Designing a minibinder against Mini-ribonuclease 3

The binding site on Mini-ribonuclease 3 from Bacillota poses a problem of mixed chemistry. Its helices present acidic and basic side chains among aromatic and aliphatic ones, while a neighboring loop offers serine hydroxyls and exposed backbone. A binder has to cover the nonpolar surface while compensating polar groups for the water they lose. The binder here is a helical protein of 89 residues. All structures and binding effects described, however reasonable, are computed rather than measured.

Target sequence: MIELKFPNLTRVNPDELSPAVWAYIGDAVYELFVRHQLVSDGTAKTQQLHKKAIARVRASYQADLVRRLEPLLSEREQEIVRRGRNVKSGHVPSGSDVLTYRYSTAFEALLGYLYLSGSLDRLEEILELVGAAHEGANDVKG

Starting binder sequence: SKAEARAEALKDTKAFLGWLDYKLARLLNFADASGNPSEQLKAALAAQLKGVLNEYFDFVEDTALSEDDKAYMKNEGQKLFDEFLKALQ

The predicted pose of the binder on its target:
């Protein structure tokens, strides 16, 4: 169980923030989880950590995760995902289509919202489901 | 084979470059959502992407790519960072 408490930070109400801010925070939350999981699984070399982390954090993988999670989300969480998906995206990576990028934003917005709202037990539940999906979809290459 | 190792290295490097591009897009869309970002915020976002670019440079150096391909792929990363700085203004 990971408990992320930073001293001297005022808790903010994420409902007063844009979904882009939720995604900004969620990007960091998810990357921390992925990197921690890889280190816990015994990956020690930094090049291998980057290679494996990138496979887990790329937009297409995140888009797949949020689509799989959506039936397991509360009505409120589904609204958060929808708002994250609808963030105006004037900048889209050249290797990704707009829809994939928008779903990746929705995934990160969900994680960021749960973190900012202090819903850490729920965030942990979501991350456990994500971790199980990583193991089930593990890219074991010969 | 060396050919397979270089092909795998190129694939991995392109994936990292794609991730750099993704972080670029994320930061620019965040800056847009902030309205009129301060010069301090712009500098902080640039520093964030520069950190990722430096990790990319280190990654490229440690690959099985030829020296010509390493130089090419590093230049591709530098181009993305330059694009970011221009768009951030």
């Amino acid at each position: 169980m990971i408990e992320l408490k930073f001293p001297n930070l005022t808790r903010v109400n994420p409902d007063e923030l844009s979904p882009a801010v939720w995604a900004y925070i969620g990007d960091a939350v998810y990357e921390l989880f992925v990197r921690h999981q890889l280190v816990s699984d015994g990956t020690a070399k930094t090049q291998q950590l980057h290679k494996k982390a990138i496979a887990r954090v790329r937009a297409s993988y995140q888009a797949d995760l949020v689509r799989r999670l959506e039936p397991l989300l509360s009505e409120r969480e589904q609204e958060i995902v929808r708002r994250g998906r609808n963030v105006k995206s004037g900048h889209v990576p050249s290797g990704s289509d707009v829809l994939t990028y928008r779903y990746s934003t929705a995934f990160e917005a969900l994680l960021g919202y749960l973190y900012l709202s202090g819903s850490l037990d729920r965030l942990e539940e979501i991350l456990e489901l994500v971790g199980a999906a990583h193991e089930g979809a593990n890219d074991v290459k010969g | 084979s060396k050919a397979e190792a270089r092909a795998e290295a190129l694939k991995d490097t392109k994936a990292f470059l794609g991730w750099l591009d993704y972080k670029l897009a994320r930061l620019l869309n965040f800056a847009d959502a902030s309205g009129n970002p301060s010069e301090q915020l712009k500098a902080a976002l640039a520093a964030q992407l520069k950190g990722v670019l430096n990790e990319y440079f280190d990654f490229v150096e440690d690959t099985a790519l030829s020296e010509d391909d390493k130089a090419y792929m590093k230049n591709e990363g530098q181009k993305l960072f330059d694009e970011f700085l221009k768009a951030l203004q």

At the start, the binder's first helix supplies most of the interface, and its second reaches target Y24, R35, Q47 and H50. Each candidate is made from, and compared with, the working design, meaning the best one so far. Target residues are always marked as such, and all others belong to the binder.

1. What does K11→D/F59→N do to the starting design? Result: It ranks far worse. F59, on the second helix, lies against target Q47 and H50 and hydrogen-bonds to that glutamine through its backbone. The small, polar asparagine keeps none of this, and F16 and W19 also lose their packing on target I54 and V57, respectively. Position 11 has no lasting contact in either form, so the missing ring is the likelier cause, though the pairing leaves that unproven.

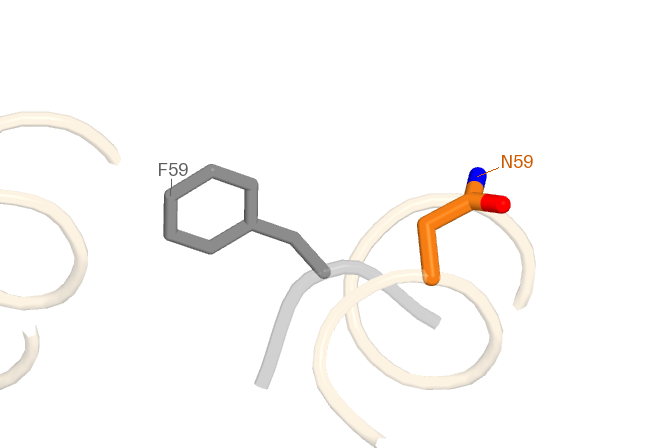
F59→N with the old binder laid onto the new pose, old side chain gray and new one orange; target residues, blue in close-ups, are too distant to be drawn here. These views use one predicted model apiece and draw its polar contacts as dashes; the text goes by what most predictions agree on, which may be fewer bonds.

2. How does the binder fare with K23→R/F59→W? Result: It comes out behind in the prediction. K23 forms salt bridges with target D27 and E31, whereas arginine reaches only the aspartate. Tryptophan still rests on target Q47 and H50, but Q48 loses its hydrogen bond to target Y24. Both mutations preserve the kind of side chain while altering its shape, and either could carry the cost.

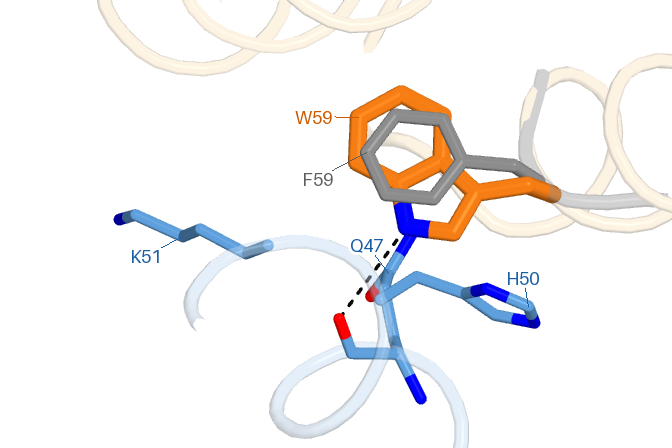
F59→W with target Q47, H50 and K51.

3. What is the effect of N29→D alone? Result: The mutation is predicted to be beneficial. Asparagine hydrogen-bonds to the backbone of target G90 and H91, as well as to target Y101. Aspartate gives up the backbone bonds and engages target S89 and Y101, while the backbones of A25 and R26 gain bonds to the same tyrosine. A carboxylate is a good acceptor for hydroxyl groups, which may outweigh the contacts lost around target H91. This becomes the working design.

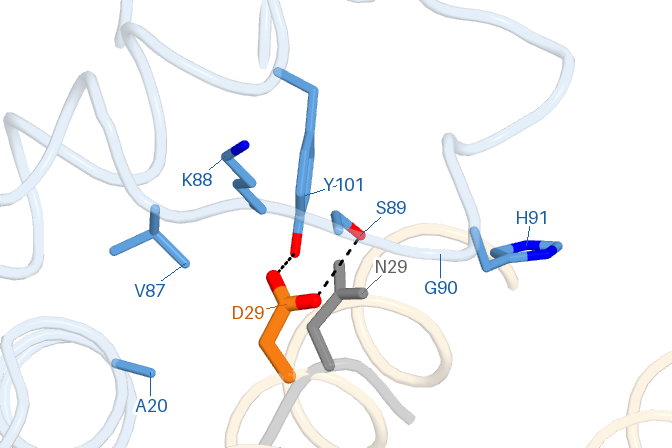
N29→D with target S89, G90, H91 and Y101 among the surrounding residues.

4. Where does A25→V/E83→V place? Result: It ranks worse. A25 sits against target P93 and Y101. Valine adds contact with target H91, but the backbone hydrogen bonds from positions 25 and 26 to target Y101 disappear. Branching close to the backbone may disturb this close approach. Position 83, on the third helix, stays clear of the target, although a valine there could affect the binder's own fold.

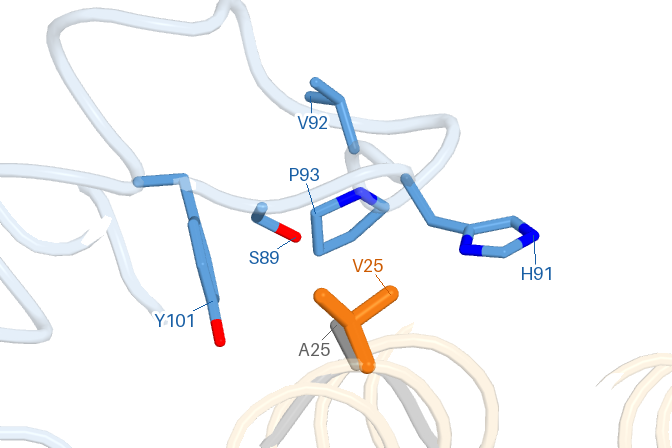
A25→V near target H91, P93 and Y101.

5. What follows from D29→G? Result: The change is computed to be unfavorable. Glycine loses the hydrogen bonds and packing with target S89 and Y101 and only grazes target A20. As a lone mutation, it supports the value of the aspartate side chain, though glycine's tendency to loosen a helix may contribute.

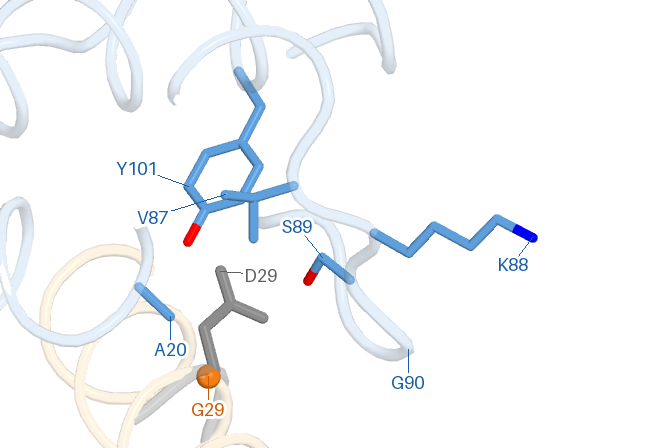
D29→G near target A20, S89 and Y101.

6. Does D62→N change the ranking? Result: It is predicted to be neutral, and D62 stays. Asparagine keeps the backbone hydrogen bond and the packing with target Q47, giving up only the side-chain bond. The negative charge at this position therefore seems to matter little.

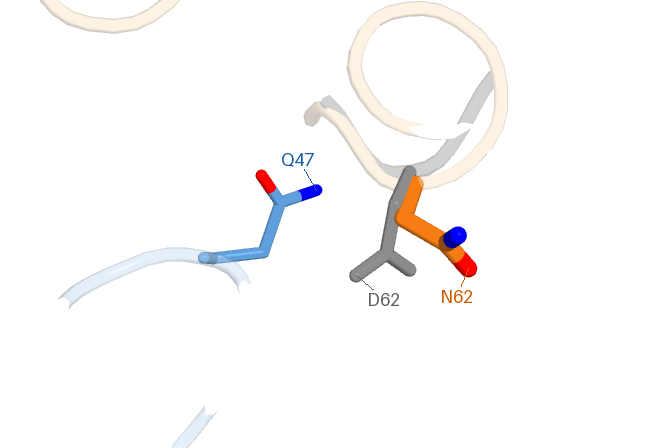
D62→N beside target Q47.

7. How does D12→F/F59→I compare? Result: It comes out far behind in the prediction. Phenylalanine at 12 touches target H50 and K51 but cannot replace the aspartate's salt bridge to that lysine. Isoleucine at 59 has no stable hold on target Q47 or H50, and W19 slips away from target E31 and V57. The cost cannot be divided between the mutations, but being hydrophobic appears insufficient to preserve the contacts of position 59.

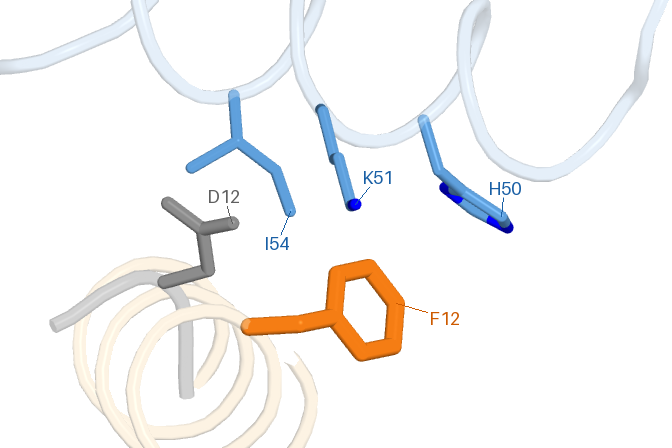
D12→F with target H50, K51 and I54.

8. What happens with A25→S? Result: It ranks about the same, so alanine remains. Serine retains the packing on target P93 and Y101 and the backbone bond to the tyrosine, and it adds a hydrogen bond to the backbone of target H91. That bond brings no evident gain, perhaps because it only repays the cost of taking a hydroxyl out of water.

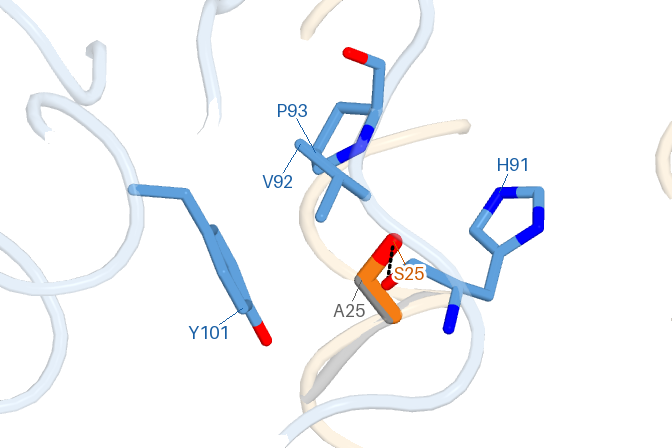
A25→S with target H91, V92, P93 and Y101.

9. What does A25→F/L27→F bring? Result: The pair is predicted to be deleterious. F25 spreads across target H91, V92, P93 and Y101, while F27 meets target Y24 as leucine does. Meanwhile D21 loses its hydrogen bonds to target S94, and W19 its contact with target E31. One reading is that the ring at 25 displaces the target loop, gaining surface at the expense of polar bonds, but F27 may share the responsibility.

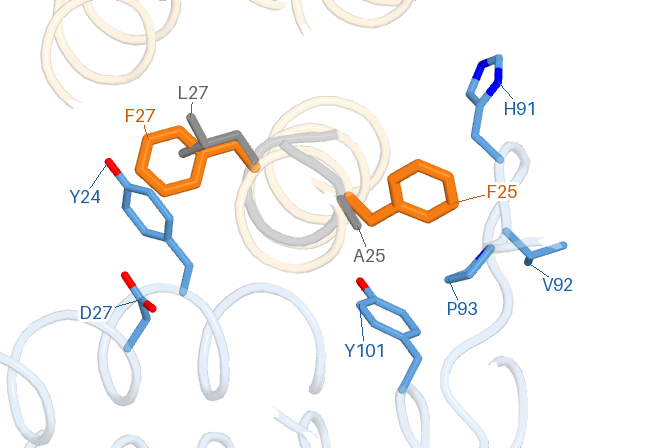
A25→F/L27→F near target Y24, H91, V92, P93 and Y101.

10. How does D12→N/L27→Y rank? Result: It ranks worse than the working design. Asparagine still lies against target K51 but lacks the charge for a salt bridge. Tyrosine keeps leucine's contact with target Y24, while Q48 loses its packing there and Y22 its packing on target S104 and E108. The missing charge and the added bulk are both plausible causes.

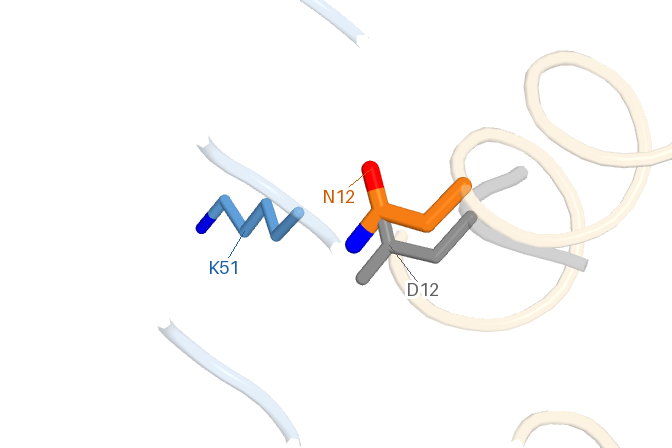
D12→N beside target K51.

11. What is the outcome of R26→K/L45→Q? Result: It is computed to be strongly unfavorable. R26 lies across target A23, Y24, Y101 and T105, hydrogen-bonds to the latter pair and forms a salt bridge with target E108. Lysine keeps the salt bridge and the threonine bond but covers less of this surface, suggesting that arginine's broad guanidinium group offers more than charge. Glutamine at 45 loses only a glancing contact with target Y24, yet replacing a leucine could also unsettle the binder's helices.

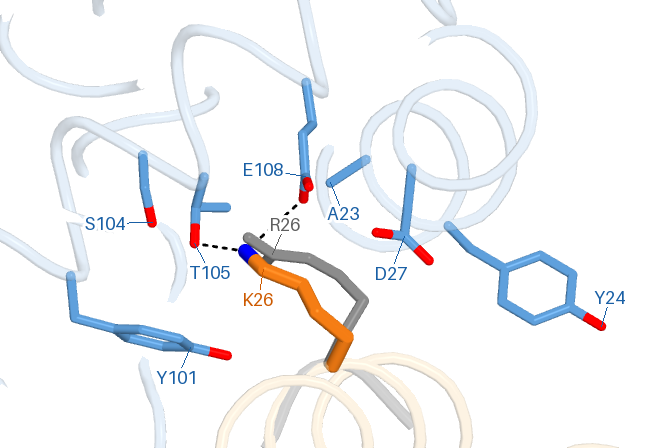
R26→K near target A23, Y24, Y101, T105 and E108.

12. How does the design respond to Y22→N/R26→M? Result: It comes out behind in the prediction. Y22 nestles among target A59, P93, Y101 and S104, with hydrogen bonds to target Q62 and E108; the shorter asparagine reaches only the proline. Methionine at 26 touches target Y24 and D27 but loses the bond to target T105 and the salt bridge to target E108. Losses at either position could explain the decline.

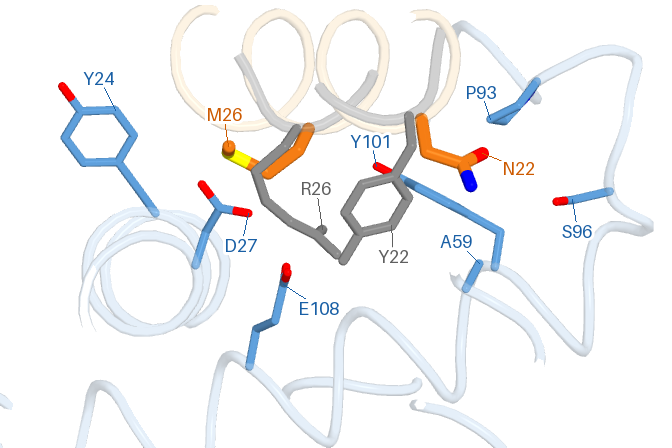
Y22→N/R26→M near target Y24, D27, A59, P93, Y101 and E108.

13. And what of R26→M/L27→K? Result: This candidate ranks far worse. Methionine now contacts only target D27, leaving the arginine's network unfilled, and Q48 lets go of target Y24. K27 stays against that tyrosine and gains a salt bridge to target D27. A positive charge one position along the helix apparently cannot stand in for R26. The contacts do not clearly explain why the drop exceeds that of candidate 12.

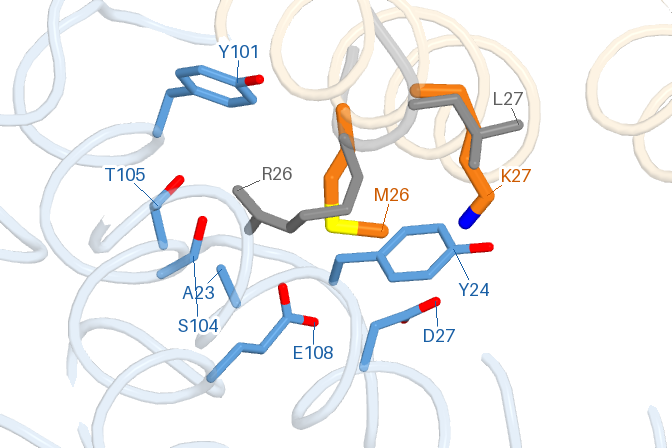
R26→M/L27→K near target Y24, D27, Y101, T105 and E108.

14. What difference does E8→Y/E55→L make? Result: It comes out about level in the prediction, and the working design is unchanged. E8 gives up its salt bridge to target K51 and E55 its bridge to target R35, and neither replacement finds a lasting partner. Such ion pairs can be worth little when water competes for the charges, which may be the case here.

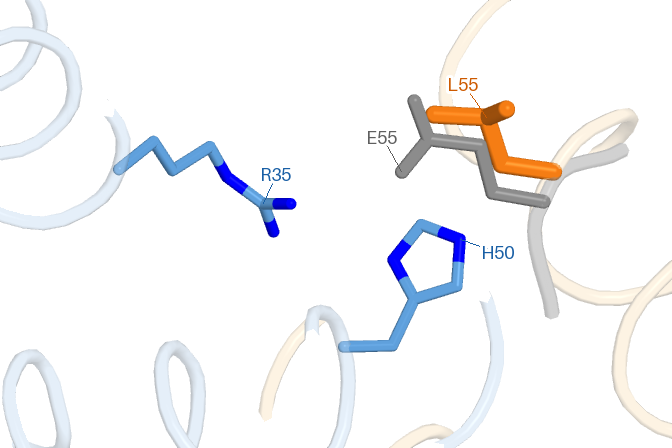
E55→L with target R35 and H50.

15. Where does W19→K/E55→I leave the design? Result: It comes out ahead in the prediction. W19 rests on target E31, I54 and V57. Lysine keeps the nonpolar contacts with target I54 and V57 and forms a salt bridge to target E31, despite the like charge of target R35 nearby. Isoleucine at 55 loses the bridge to that arginine and merely brushes target H50. The new ion pair at 19 is the likelier source of the gain, though it is not tested alone. Both mutations enter the working design.

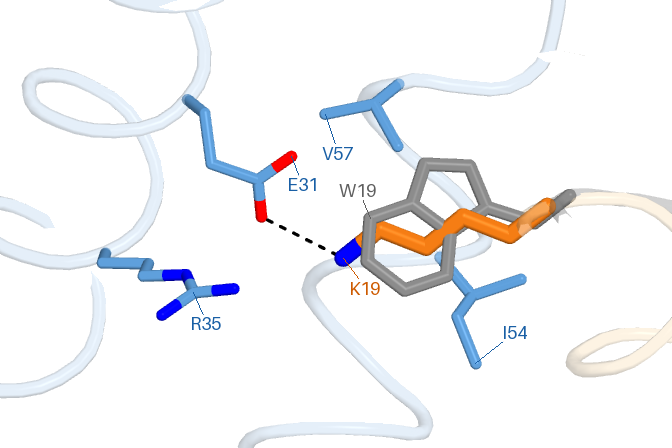
W19→K with target E31, R35, I54 and V57.

16. How does K19→Y/D21→A perform? Result: The pair is computed to be unfavorable. Tyrosine still covers target I54 and V57 but offers target E31 a hydrogen bond in place of a salt bridge. Alanine at 21 remains against target P93 while losing the aspartate's hydrogen bonds to target H91 and S94. Both positions keep their packing and lose a charged group, suggesting that polar pairing matters at one or both.

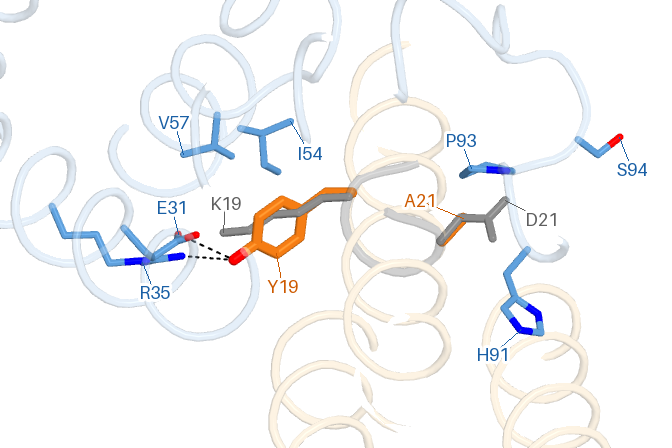
K19→Y/D21→A near target E31, I54, V57, H91, P93 and S94.

17. What comes of D29→W/F59→Q? Result: It is predicted to be strongly deleterious. In the working design, D29 bonds to target S89 and Y101 at one end of the site, and F59 rests on target Q47 and H50 at the other. The variant cannot be placed reliably on the target, so its contacts are unknown. Disrupting both ends at once is a possible explanation.

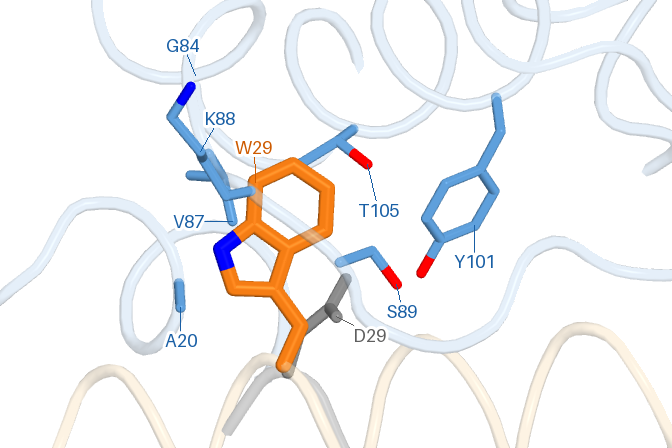
D29→W, with the variant laid onto the earlier design's pose, near target V87, S89 and Y101.

18. What is the effect of L27→I/I55→E? Result: It ranks better, and both mutations are kept. The returning glutamate restores the salt bridge to target R35 and lies against target H50. Isoleucine at 27 touches target Y24 more lightly than leucine does, while L45 settles onto that ring. R26 also gains a hydrogen bond to target S104, and F59 reaches target K51. E55 may help by offsetting the positive charge near K19, which would fit its apparent dispensability in candidate 14, where 19 is tryptophan. Repacking around I27 could equally contribute.

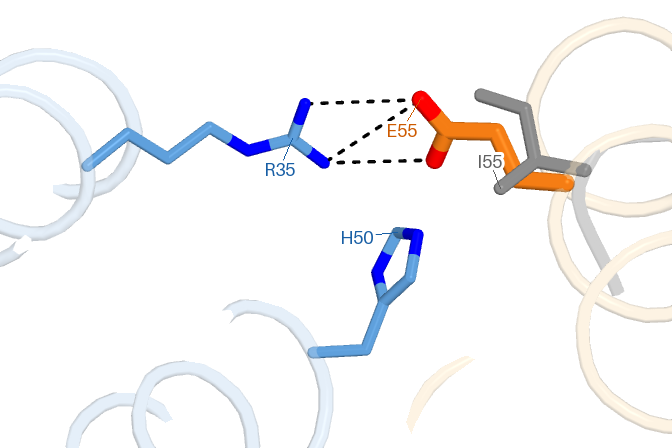
I55→E with target R35 and H50.

Candidate 18 is the best design overall. It ranks far better than the start, and its interface is predicted with confidence. Its net mutations are W19→K/L27→I/N29→D, with position 55 back at its original glutamate.

Final binder sequence: SKAEARAEALKDTKAFLGKLDYKLARILDFADASGNPSEQLKAALAAQLKGVLNEYFDFVEDTALSEDDKAYMKNEGQKLFDEFLKALQ

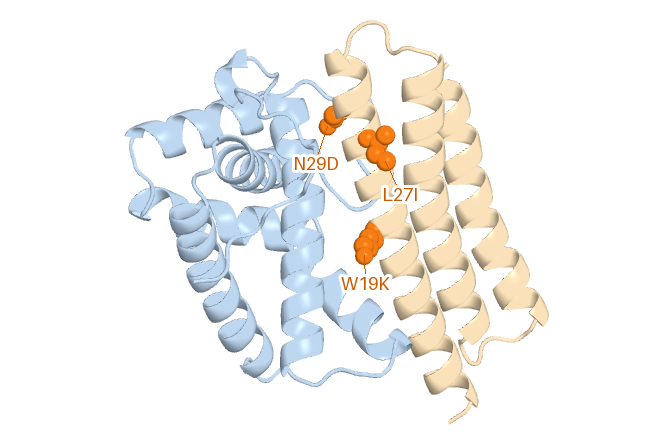
The whole final complex, with the target pale blue, the binder pale orange and the side chains that differ from the start as orange spheres.

What does this target want from a binder? The predictions favor a first helix that combines packing with well-placed polar groups. Lysines at 19 and 23 face the acidic patch of target D27 and E31, with K19 also covering target I54 and V57. Tyrosine at 22 and arginine at 26 share the surface around target Y101, S104 and E108. Aspartates at 21 and 29 bond to target S94 and S89 in the loop, and between them position 25 suits a small residue, alanine or serine. The case for D29 is the most direct, since lone mutations test it; most other preferences are inferred from pairs. F16 and F30 add nonpolar contacts but are never varied.

On the second helix, the predictions favor phenylalanine at 59 against target Q47 and H50, and glutamate at 55 facing target R35 in the company of K19 and I27. They also favor keeping the first helix's D12 paired with target K51, while the charges at 8 and 62 appear more dispensable. The changes to avoid, on this computed evidence, are replacing F59 or R26 even with related residues, putting branched or bulky groups at 25 or aromatic rings at 27, and removing the polar side chains at 21, 22 and 29.